A tryptophan on a β-strand, flanked by aliphatic and polar side chains and bordered by charged loops, is the most distinctive residue of the site studied here. It belongs to an RNA-binding protein from Caballeronia choica, and the binder is a nanobody. All structures and binding outcomes below come from computational prediction, not from measurement.

Target sequence: MADLWMGNVEPGTTDEEIKEFLIKYGFPPFDAIEHIEGDGSRPAVLLTFAGVGPEALRHLQPRVHDMFWKNHKINVQVMKDRSE

Starting nanobody: QVQLQESGGGLVQAGGSLRLSCAASGRHFRYLSMGWFRQAPGKEREFVAAIEYSEGTTKYVDSVKGRFTISRDNSKNTVYLEMNSLKPEDTAVYYCGAEWPEYSPVTRVSGIDYWGQGTQVTVSS

Folding the sequences together gives this model.
């Protein structure tokens, strides 16, 4: 199980559009998505992948990080979980 | 949404100690980088200390280095600031701040996603 952060996504982008975009670049389909508002100025999504570990996402992350998608340069990060 | 609540402020004599707590509500506290900031009367809010979500790397403003310690307990959704050897110039309202990590450490006011309401620390001579 691993989580992926995707920031600076165009407002109004659907969950389906995000899933199709990531599949196009080789990601497995995510199993869960949560919308993160923060202070409201930087919308993001937190994506959960149940069937893969962080290493698989780290291999794929460079394919999409800093890419211009829907007129925004997206910020994609593999989340670290060292608190447990 | 994340809500932050500071506690532990108060009046203390110079040379004394206080421990501030910041309790977080909401999901995914373990993914938030946390910081403490302070604002003295007539001054802008300034960075004091930060702790990164991933590896727990800490940073401090030079004026508190060696005297203040930031720590976190993800099982309690809480961040702490242990303040020792307090000086009158440490008098301020102390704010807890949280930031979702995109690429960098939580040391700037403008990058903070969530703020607490603040807790007053007053150090008398």

Residues are numbered sequentially along each chain, not by an antibody scheme. Each mutant is made from the baseline, the best design so far, and compared with it.

## Mutant 1: positions 28, 30 and 54

Changing histidine 28 to tyrosine, arginine 30 to histidine and serine 54 to aspartate yields a binder predicted to grip the target less firmly than the baseline. In CDR1, Tyr28 keeps the histidine's contacts with target Glu34 and Leu46, and in CDR2, Asp54 still rests on target Lys80. His30, however, gives up the arginine's salt bridges to target Asp3 and Asp81. That may contribute, although the three replacements cannot be separated. The starting design remains the baseline.

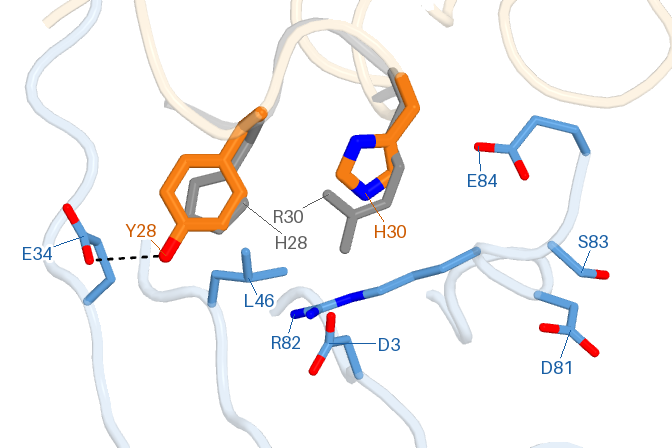
Histidine 28 to tyrosine and arginine 30 to histidine near target Asp3, Glu34, Leu46 and Asp81, with old side chains gray, new ones orange and target residues blue. Here and below, any dashes link polar atoms that lie close in one sampled model; only those that persist from model to model count as bonds in the text.

## Mutant 2: positions 53 and 101

Taken together, tyrosine 53 to glutamate and proline 101 to asparagine appear in the prediction to strongly disfavor binding. Both original rings, in CDR2 and CDR3 respectively, lie against target Met79, and the tyrosine also hydrogen-bonds to the backbone of target Lys80. The mutant cannot be placed reliably, perhaps because polar side chains cover a methionine poorly. It is discarded.

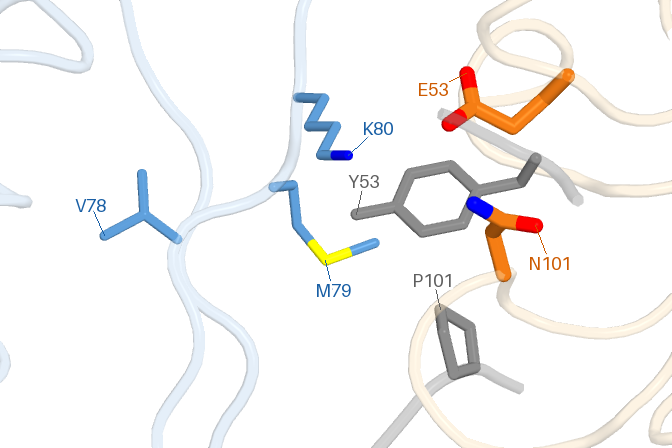
Tyrosine 53 to glutamate and proline 101 to asparagine beside target Val78, Met79 and Lys80.

## Mutant 3: position 102

Introduced into CDR3, glutamate 102 to asparagine is a predicted improvement for binding. The glutamate lies on target Trp5 and hydrogen-bonds to Asn75 and Gln77, whereas the asparagine only grazes target Arg42 and Asn75. Nearby, binder Asp113 gains a hydrogen bond to the backbone of target Asp39. The contacts hardly explain the gain, though a shorter, neutral side chain may let the loop settle more easily. This becomes the baseline.

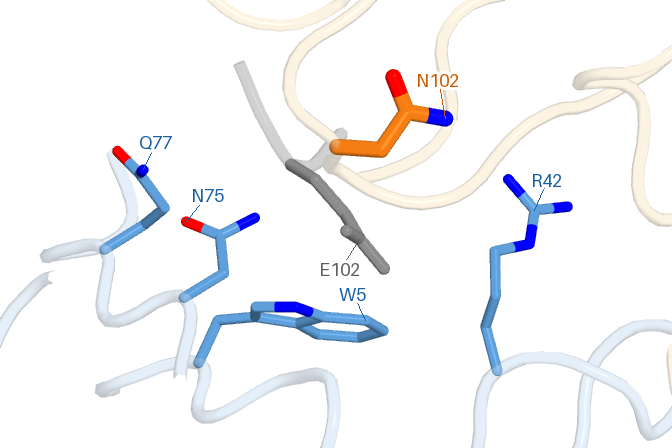
Glutamate 102 to asparagine among target Trp5, Arg42, Asn75 and Gln77.

## Mutant 4: positions 27, 103 and 112

With arginine 27 to lysine, tyrosine 103 to phenylalanine and isoleucine 112 to tyrosine, predicted binding is up against the baseline. Lys27 preserves the salt bridge to target Glu34, and position 112 remains peripheral. Phe103 loses the hydroxyl's bond to target Asp66 but adds Lys73 and Ile74 to the ring's contacts with His65 and Asn75. Broader packing is a plausible, unproven cause. Binder Asn102 also settles against target Arg42, while binder Arg30 loses its bridge to Asp3. All three replacements are kept.

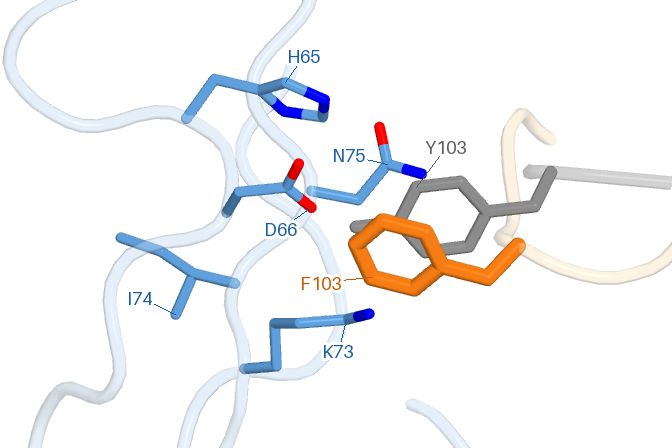
Tyrosine 103 to phenylalanine beside target His65, Asp66, Lys73, Ile74 and Asn75.

## Mutant 5: positions 30 and 110

Changing arginine 30 to serine and serine 110 to arginine gives a binder expected to hold the target more firmly. By now Arg30 only brushes target Asp81 and Arg82, so little is lost when the serine makes no lasting contact. Position 110 merely skims target Arg42 either way. The effect may be indirect, since binder Pro101 gains a backbone hydrogen bond to target Trp5 and packs against Gln77. Both replacements carry forward.

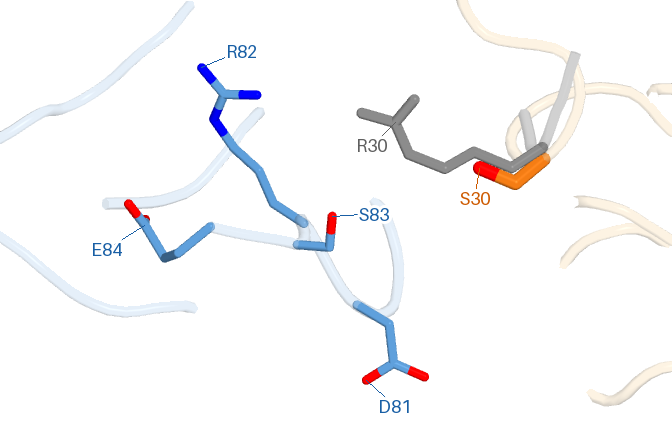
Arginine 30 to serine near target Asp81, Arg82, Ser83 and Glu84.

## Mutant 6: positions 31, 102 and 113

In combination, tyrosine 31 to aspartate, asparagine 102 to serine and aspartate 113 to asparagine are predicted to weigh heavily against binding. Tyr31 in CDR1 hydrogen-bonds to target Asp3 and covers Leu46 and Met79. In a shifted pose, Asp31 sits instead along target Met79, Lys80 and Asp81. Ser102 no longer leans on target Arg42, and neutral Asn113 loses the salt bridge to it. Weakening both sides of the interface probably lets the binder slide. The baseline stands.

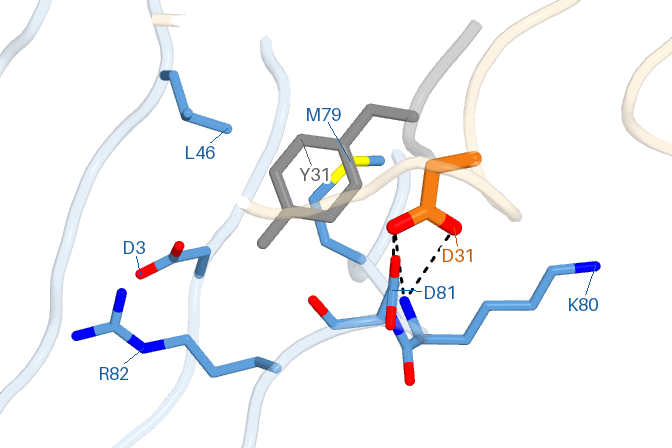
Tyrosine 31 to aspartate among target Asp3, Leu46, Met79, Lys80 and Asp81.

## Mutant 7: positions 53, 101 and 103

Introduced together, tyrosine 53 to asparagine, proline 101 to glycine and phenylalanine 103 to leucine are a large predicted setback. The binder again shifts. Asn53 trades packing on target Met79 for a hydrogen bond to the Lys80 backbone, Gly101 lets go of target Trp5 and Gln77, and Leu103 moves onto those two residues, leaving the His65 patch. Losing three rings likely costs both surface fit and loop rigidity. None is kept.

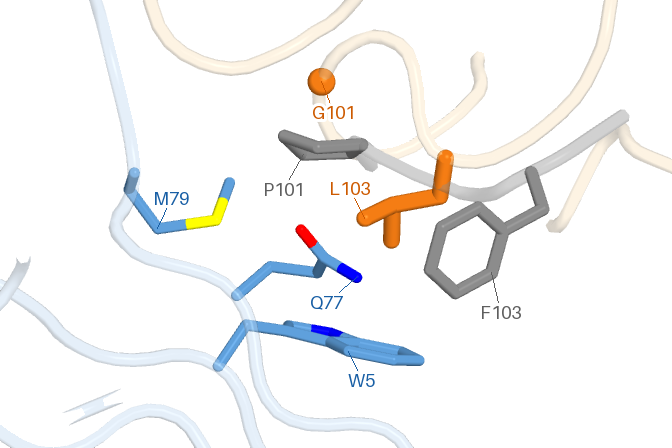
Phenylalanine 103 to leucine and proline 101 to glycine near target Trp5, Gln77 and Met79, with the old binder laid onto the new pose.

## Mutant 8: positions 53 and 114

With tyrosine 53 to phenylalanine and tyrosine 114 to phenylalanine, computed binding is sharply down. Phe53 still covers target Met79 and adds Gln77, but Phe114 loses the tyrosine's contact with target Gly38. CDR3 also loses its backbone hydrogen bonds to target Trp5 and Arg42. Only two hydroxyls are removed, and the one at 114 may help seat the loop, though neither is tested alone. The baseline is unchanged.

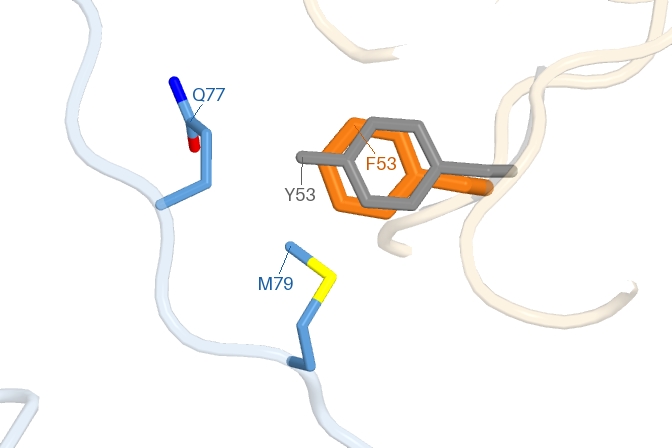
Tyrosine 53 to phenylalanine beside target Gln77 and Met79.

## Mutant 9: positions 27, 53 and 113

Changing lysine 27 to histidine, tyrosine 53 to leucine and aspartate 113 to serine yields a far weaker predicted grip. No dependable pose emerges, so only the old contacts can be read. The replacements remove the charges that pair with target Glu34 and Arg42, along with the ring on Met79, and any of these losses could matter. The mutant is dropped.

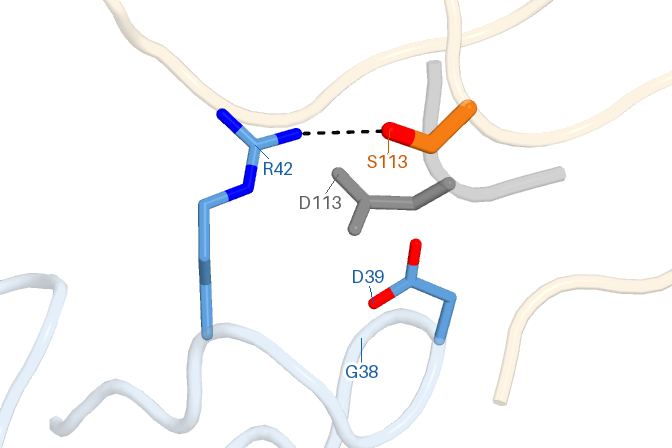
Aspartate 113 to serine near target Gly38, Asp39 and Arg42.

## Mutant 10: positions 28, 31 and 103

As a set, histidine 28 to methionine, tyrosine 31 to glycine and phenylalanine 103 to proline appear highly unfavorable in the prediction. The original CDR1 pair hydrogen-bonds to target Glu34 and Asp3 and shares Leu46, while Phe103 covers the patch around target His65. Methionine and glycine cannot supply those side-chain bonds, and proline may distort CDR3. The mutant's placement is uncertain, and the baseline stays.

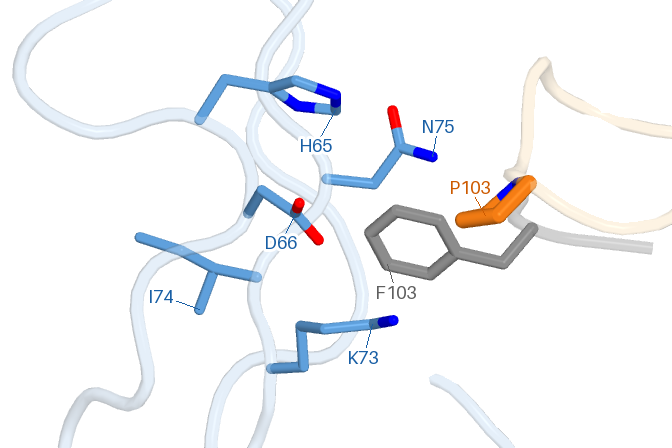
Phenylalanine 103 to proline near target His65, Lys73, Ile74 and Asn75, with the mutant laid onto the earlier design's pose.

## Mutant 11: position 100

Introduced alone, tryptophan 100 to leucine is a major setback for predicted binding. The CDR3 tryptophan spans target Trp5 and Ile36, and with leucine there the complex has no reliable arrangement. This single replacement suggests that hydrophobic character is not enough, and that the site needs a broad, flat ring. Trp100 is retained.

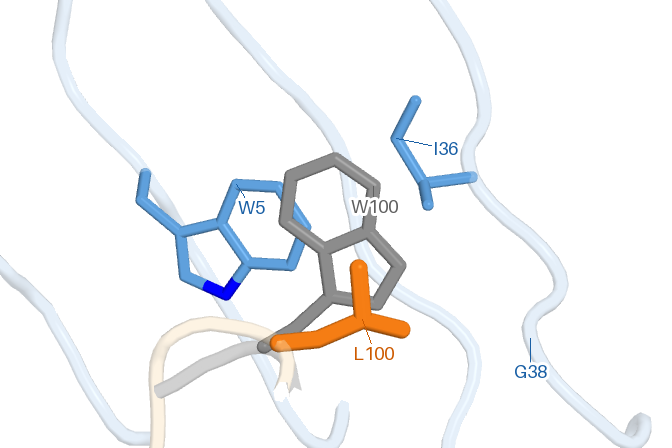
Tryptophan 100 to leucine beside target Trp5, Ile36 and Gly38.

## Mutant 12: positions 27, 53 and 99

With lysine 27 to arginine, tyrosine 53 to tryptophan and glutamate 99 to alanine, modelled binding is up. Arg27 maintains the bridge to target Glu34, and the larger Trp53 reaches target Gln77 as well as Met79. Position 99 has no lasting target contact before or after. The wider ring may help, but Phe53 reaches the same pair in mutant 8, so an indirect effect of Ala99 on CDR3 is also possible. This is the new baseline.

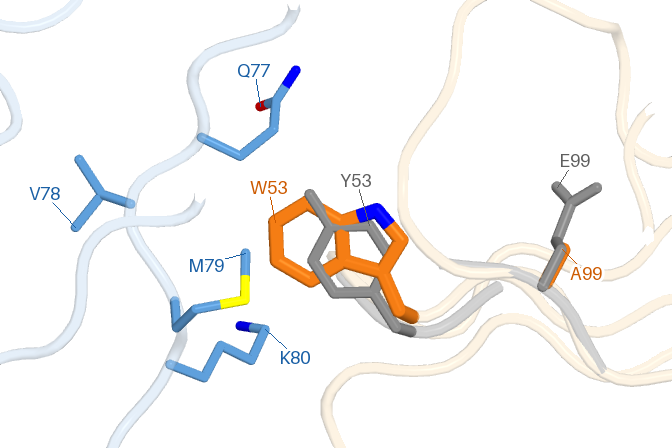
Tyrosine 53 to tryptophan and glutamate 99 to alanine, with target Gln77, Val78, Met79 and Lys80.

## Mutant 13: positions 54, 113 and 114

Changing serine 54 to arginine, aspartate 113 to tyrosine and tyrosine 114 to tryptophan gives a binder expected to hold on much less firmly. Its pose is unresolved. The serine's backbone bonds to target Lys80, where an arginine could bring charge repulsion. The two bulkier CDR3 residues may crowd the target loop at Gly38, and Tyr113 cannot form a salt bridge with Arg42. All three are set aside.

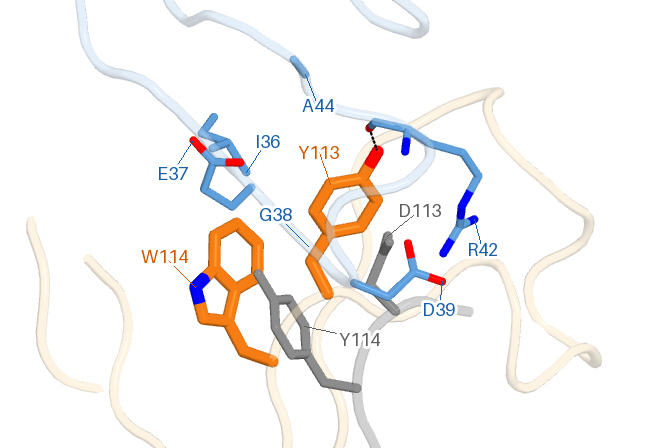
Aspartate 113 to tyrosine and tyrosine 114 to tryptophan near target Gly38, Asp39 and Arg42.

## Mutant 14: an aliphatic residue at 31

Taken on its own, tyrosine 31 to isoleucine is predicted to strongly disfavor binding. Isoleucine touches target Trp5 and Met79 but loses Leu46 and the hydrogen bond to Asp3. CDR3 also loses its backbone bonds to target Trp5 and Arg42, suggesting that the tyrosine helps position the whole interface. The baseline keeps Tyr31.

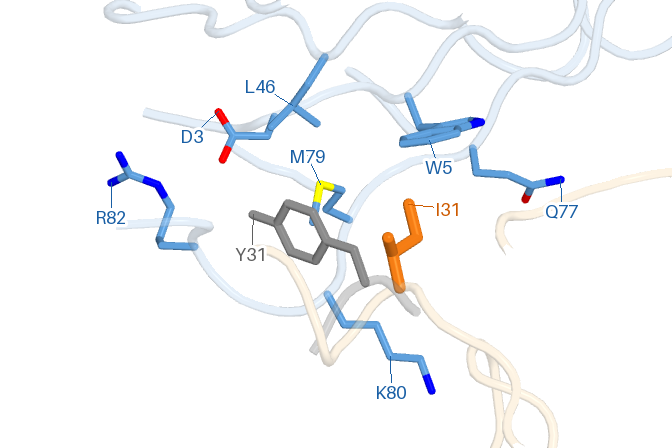
Tyrosine 31 to isoleucine among target Asp3, Trp5, Leu46 and Met79.

## Mutant 15: an amide at 31

In the same baseline, tyrosine 31 to asparagine is a severe predicted setback. Asparagine keeps target Met79 and bonds to the Lys80 backbone, but leaves Asp3 and Leu46. Binder His28 loses its bond to target Glu34, and binder Phe103 slips off His65. Neither a small polar nor an aliphatic side chain seems to match tyrosine's combination of ring and hydroxyl, so the tyrosine stays.

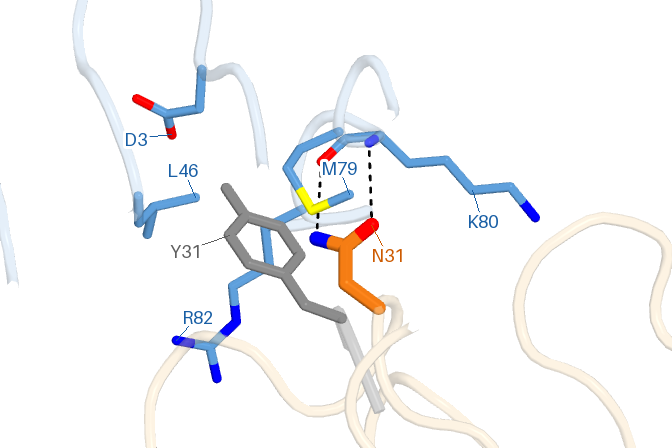
Tyrosine 31 to asparagine among target Asp3, Leu46, Met79 and Lys80.

## Mutant 16: positions 100, 103 and 113

With tryptophan 100 to phenylalanine, phenylalanine 103 to tyrosine and aspartate 113 to glutamate, predicted binding is down. Phe100 still packs against target Trp5 and Ile36, and Tyr103 hydrogen-bonds to target Asp66 and the Ile74 backbone. Glu113 retains the bridge to target Arg42 but loses the Asp39 backbone bond and lies against that like-charged residue. Preserving each residue's chemical class may limit the damage, but the baseline is still preferred.

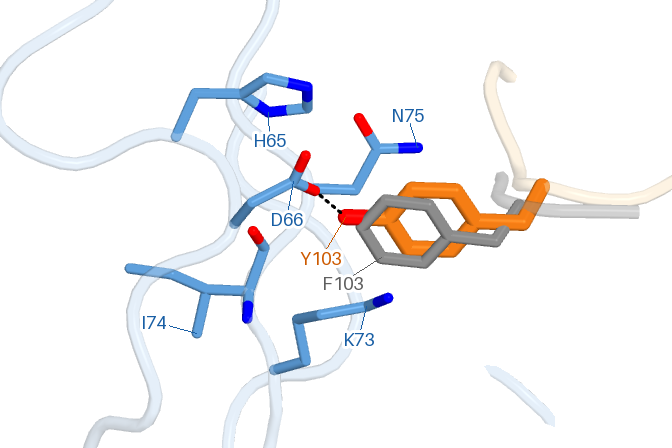
Phenylalanine 103 to tyrosine beside target His65, Asp66, Lys73, Ile74 and Asn75.

## Mutant 17: positions 54, 100 and 113

Changing serine 54 to aspartate, tryptophan 100 to histidine and aspartate 113 to alanine produces a much looser computed grip. Asp54 keeps the backbone bond to target Lys80. The smaller His100 reaches target Trp5 but not Ile36, and Ala113 has no charge to offer target Arg42. Neighboring CDR3 contacts rearrange too, consistent with the loop losing two supports. The mutant is not retained.

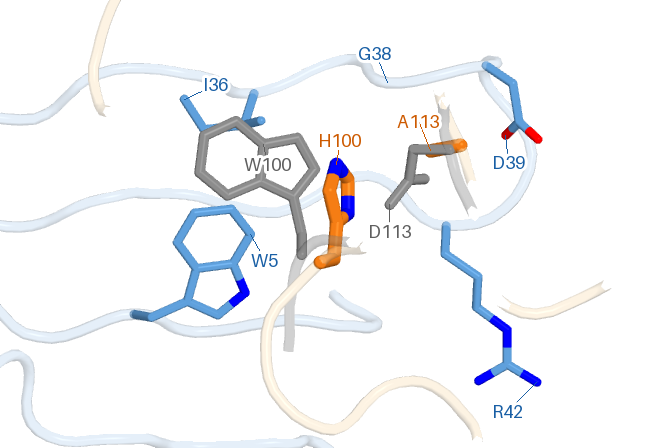
Tryptophan 100 to histidine and aspartate 113 to alanine near target Trp5, Ile36, Asp39 and Arg42.

## Mutant 18: positions 102 and 103

Together, asparagine 102 to glutamate and phenylalanine 103 to tyrosine appear in the prediction to greatly disfavor binding. Glu102 forms a salt bridge with target Arg42, but binder Gly111 loses its backbone bond to that arginine. Tyr103 bonds to target Asp66 and the Ile74 backbone while leaving His65. These restored starting residues add polar contacts, perhaps at the expense of the loop's fit. The baseline is unchanged.

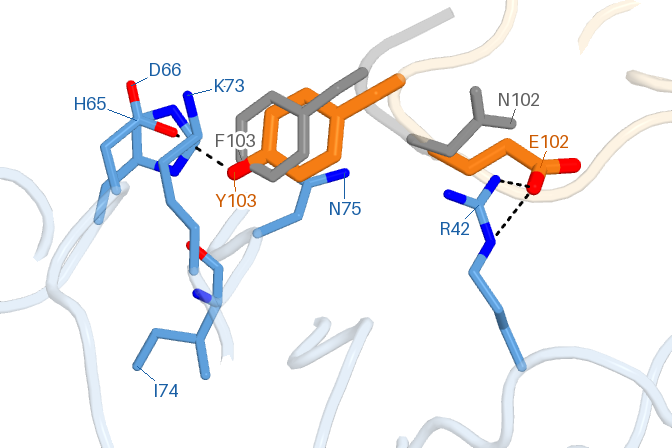
Phenylalanine 103 to tyrosine and asparagine 102 to glutamate near target Arg42, His65, Asp66 and Asn75.

## What this target wants

The best design is mutant 12, predicted to bind far better than the start and modelled with a confident interface. It differs from the start by Ser30, Trp53, Ala99, Asn102, Phe103, Arg110 and Tyr112.

Final nanobody: QVQLQESGGGLVQAGGSLRLSCAASGRHFSYLSMGWFRQAPGKEREFVAAIEWSEGTTKYVDSVKGRFTISRDNSKNTVYLEMNSLKPEDTAVYYCGAAWPNFSPVTRVRGYDYWGQGTQVTVSS

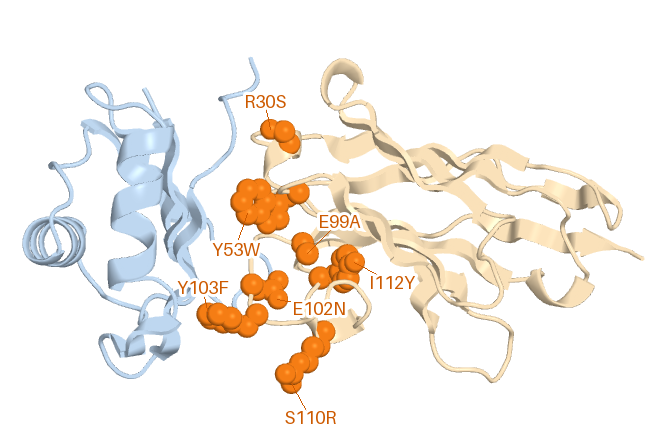
The final complex, with the target pale blue, the binder pale orange and side chains that differ from the start as orange spheres.

The predictions most clearly favor two aromatic anchors on the binder: tryptophan at 100, across target Trp5 and Ile36, and tyrosine at 31, joining target Asp3, Leu46 and Met79. A single replacement also supports neutral asparagine over glutamate at 102.

The other preferences rest on combined replacements and are less certain. They are tryptophan at 53 over target Gln77 and Met79, proline at 101 against Trp5, and phenylalanine at 103 on the His65 patch. Around the rim, the favored designs keep arginine or lysine at 27 and histidine at 28 for target Glu34, aspartate at 113 for Arg42, and tyrosine at 114 against Gly38. Glu55, which pairs with target Lys80, is never varied.

The predictions argue against shrinking the central rings, removing the charge at 113 or adding bulk beside the target's Gly38 loop. They also caution against trading a close fit for an extra hydrogen bond or salt bridge, since several mutants gain one and still fare worse.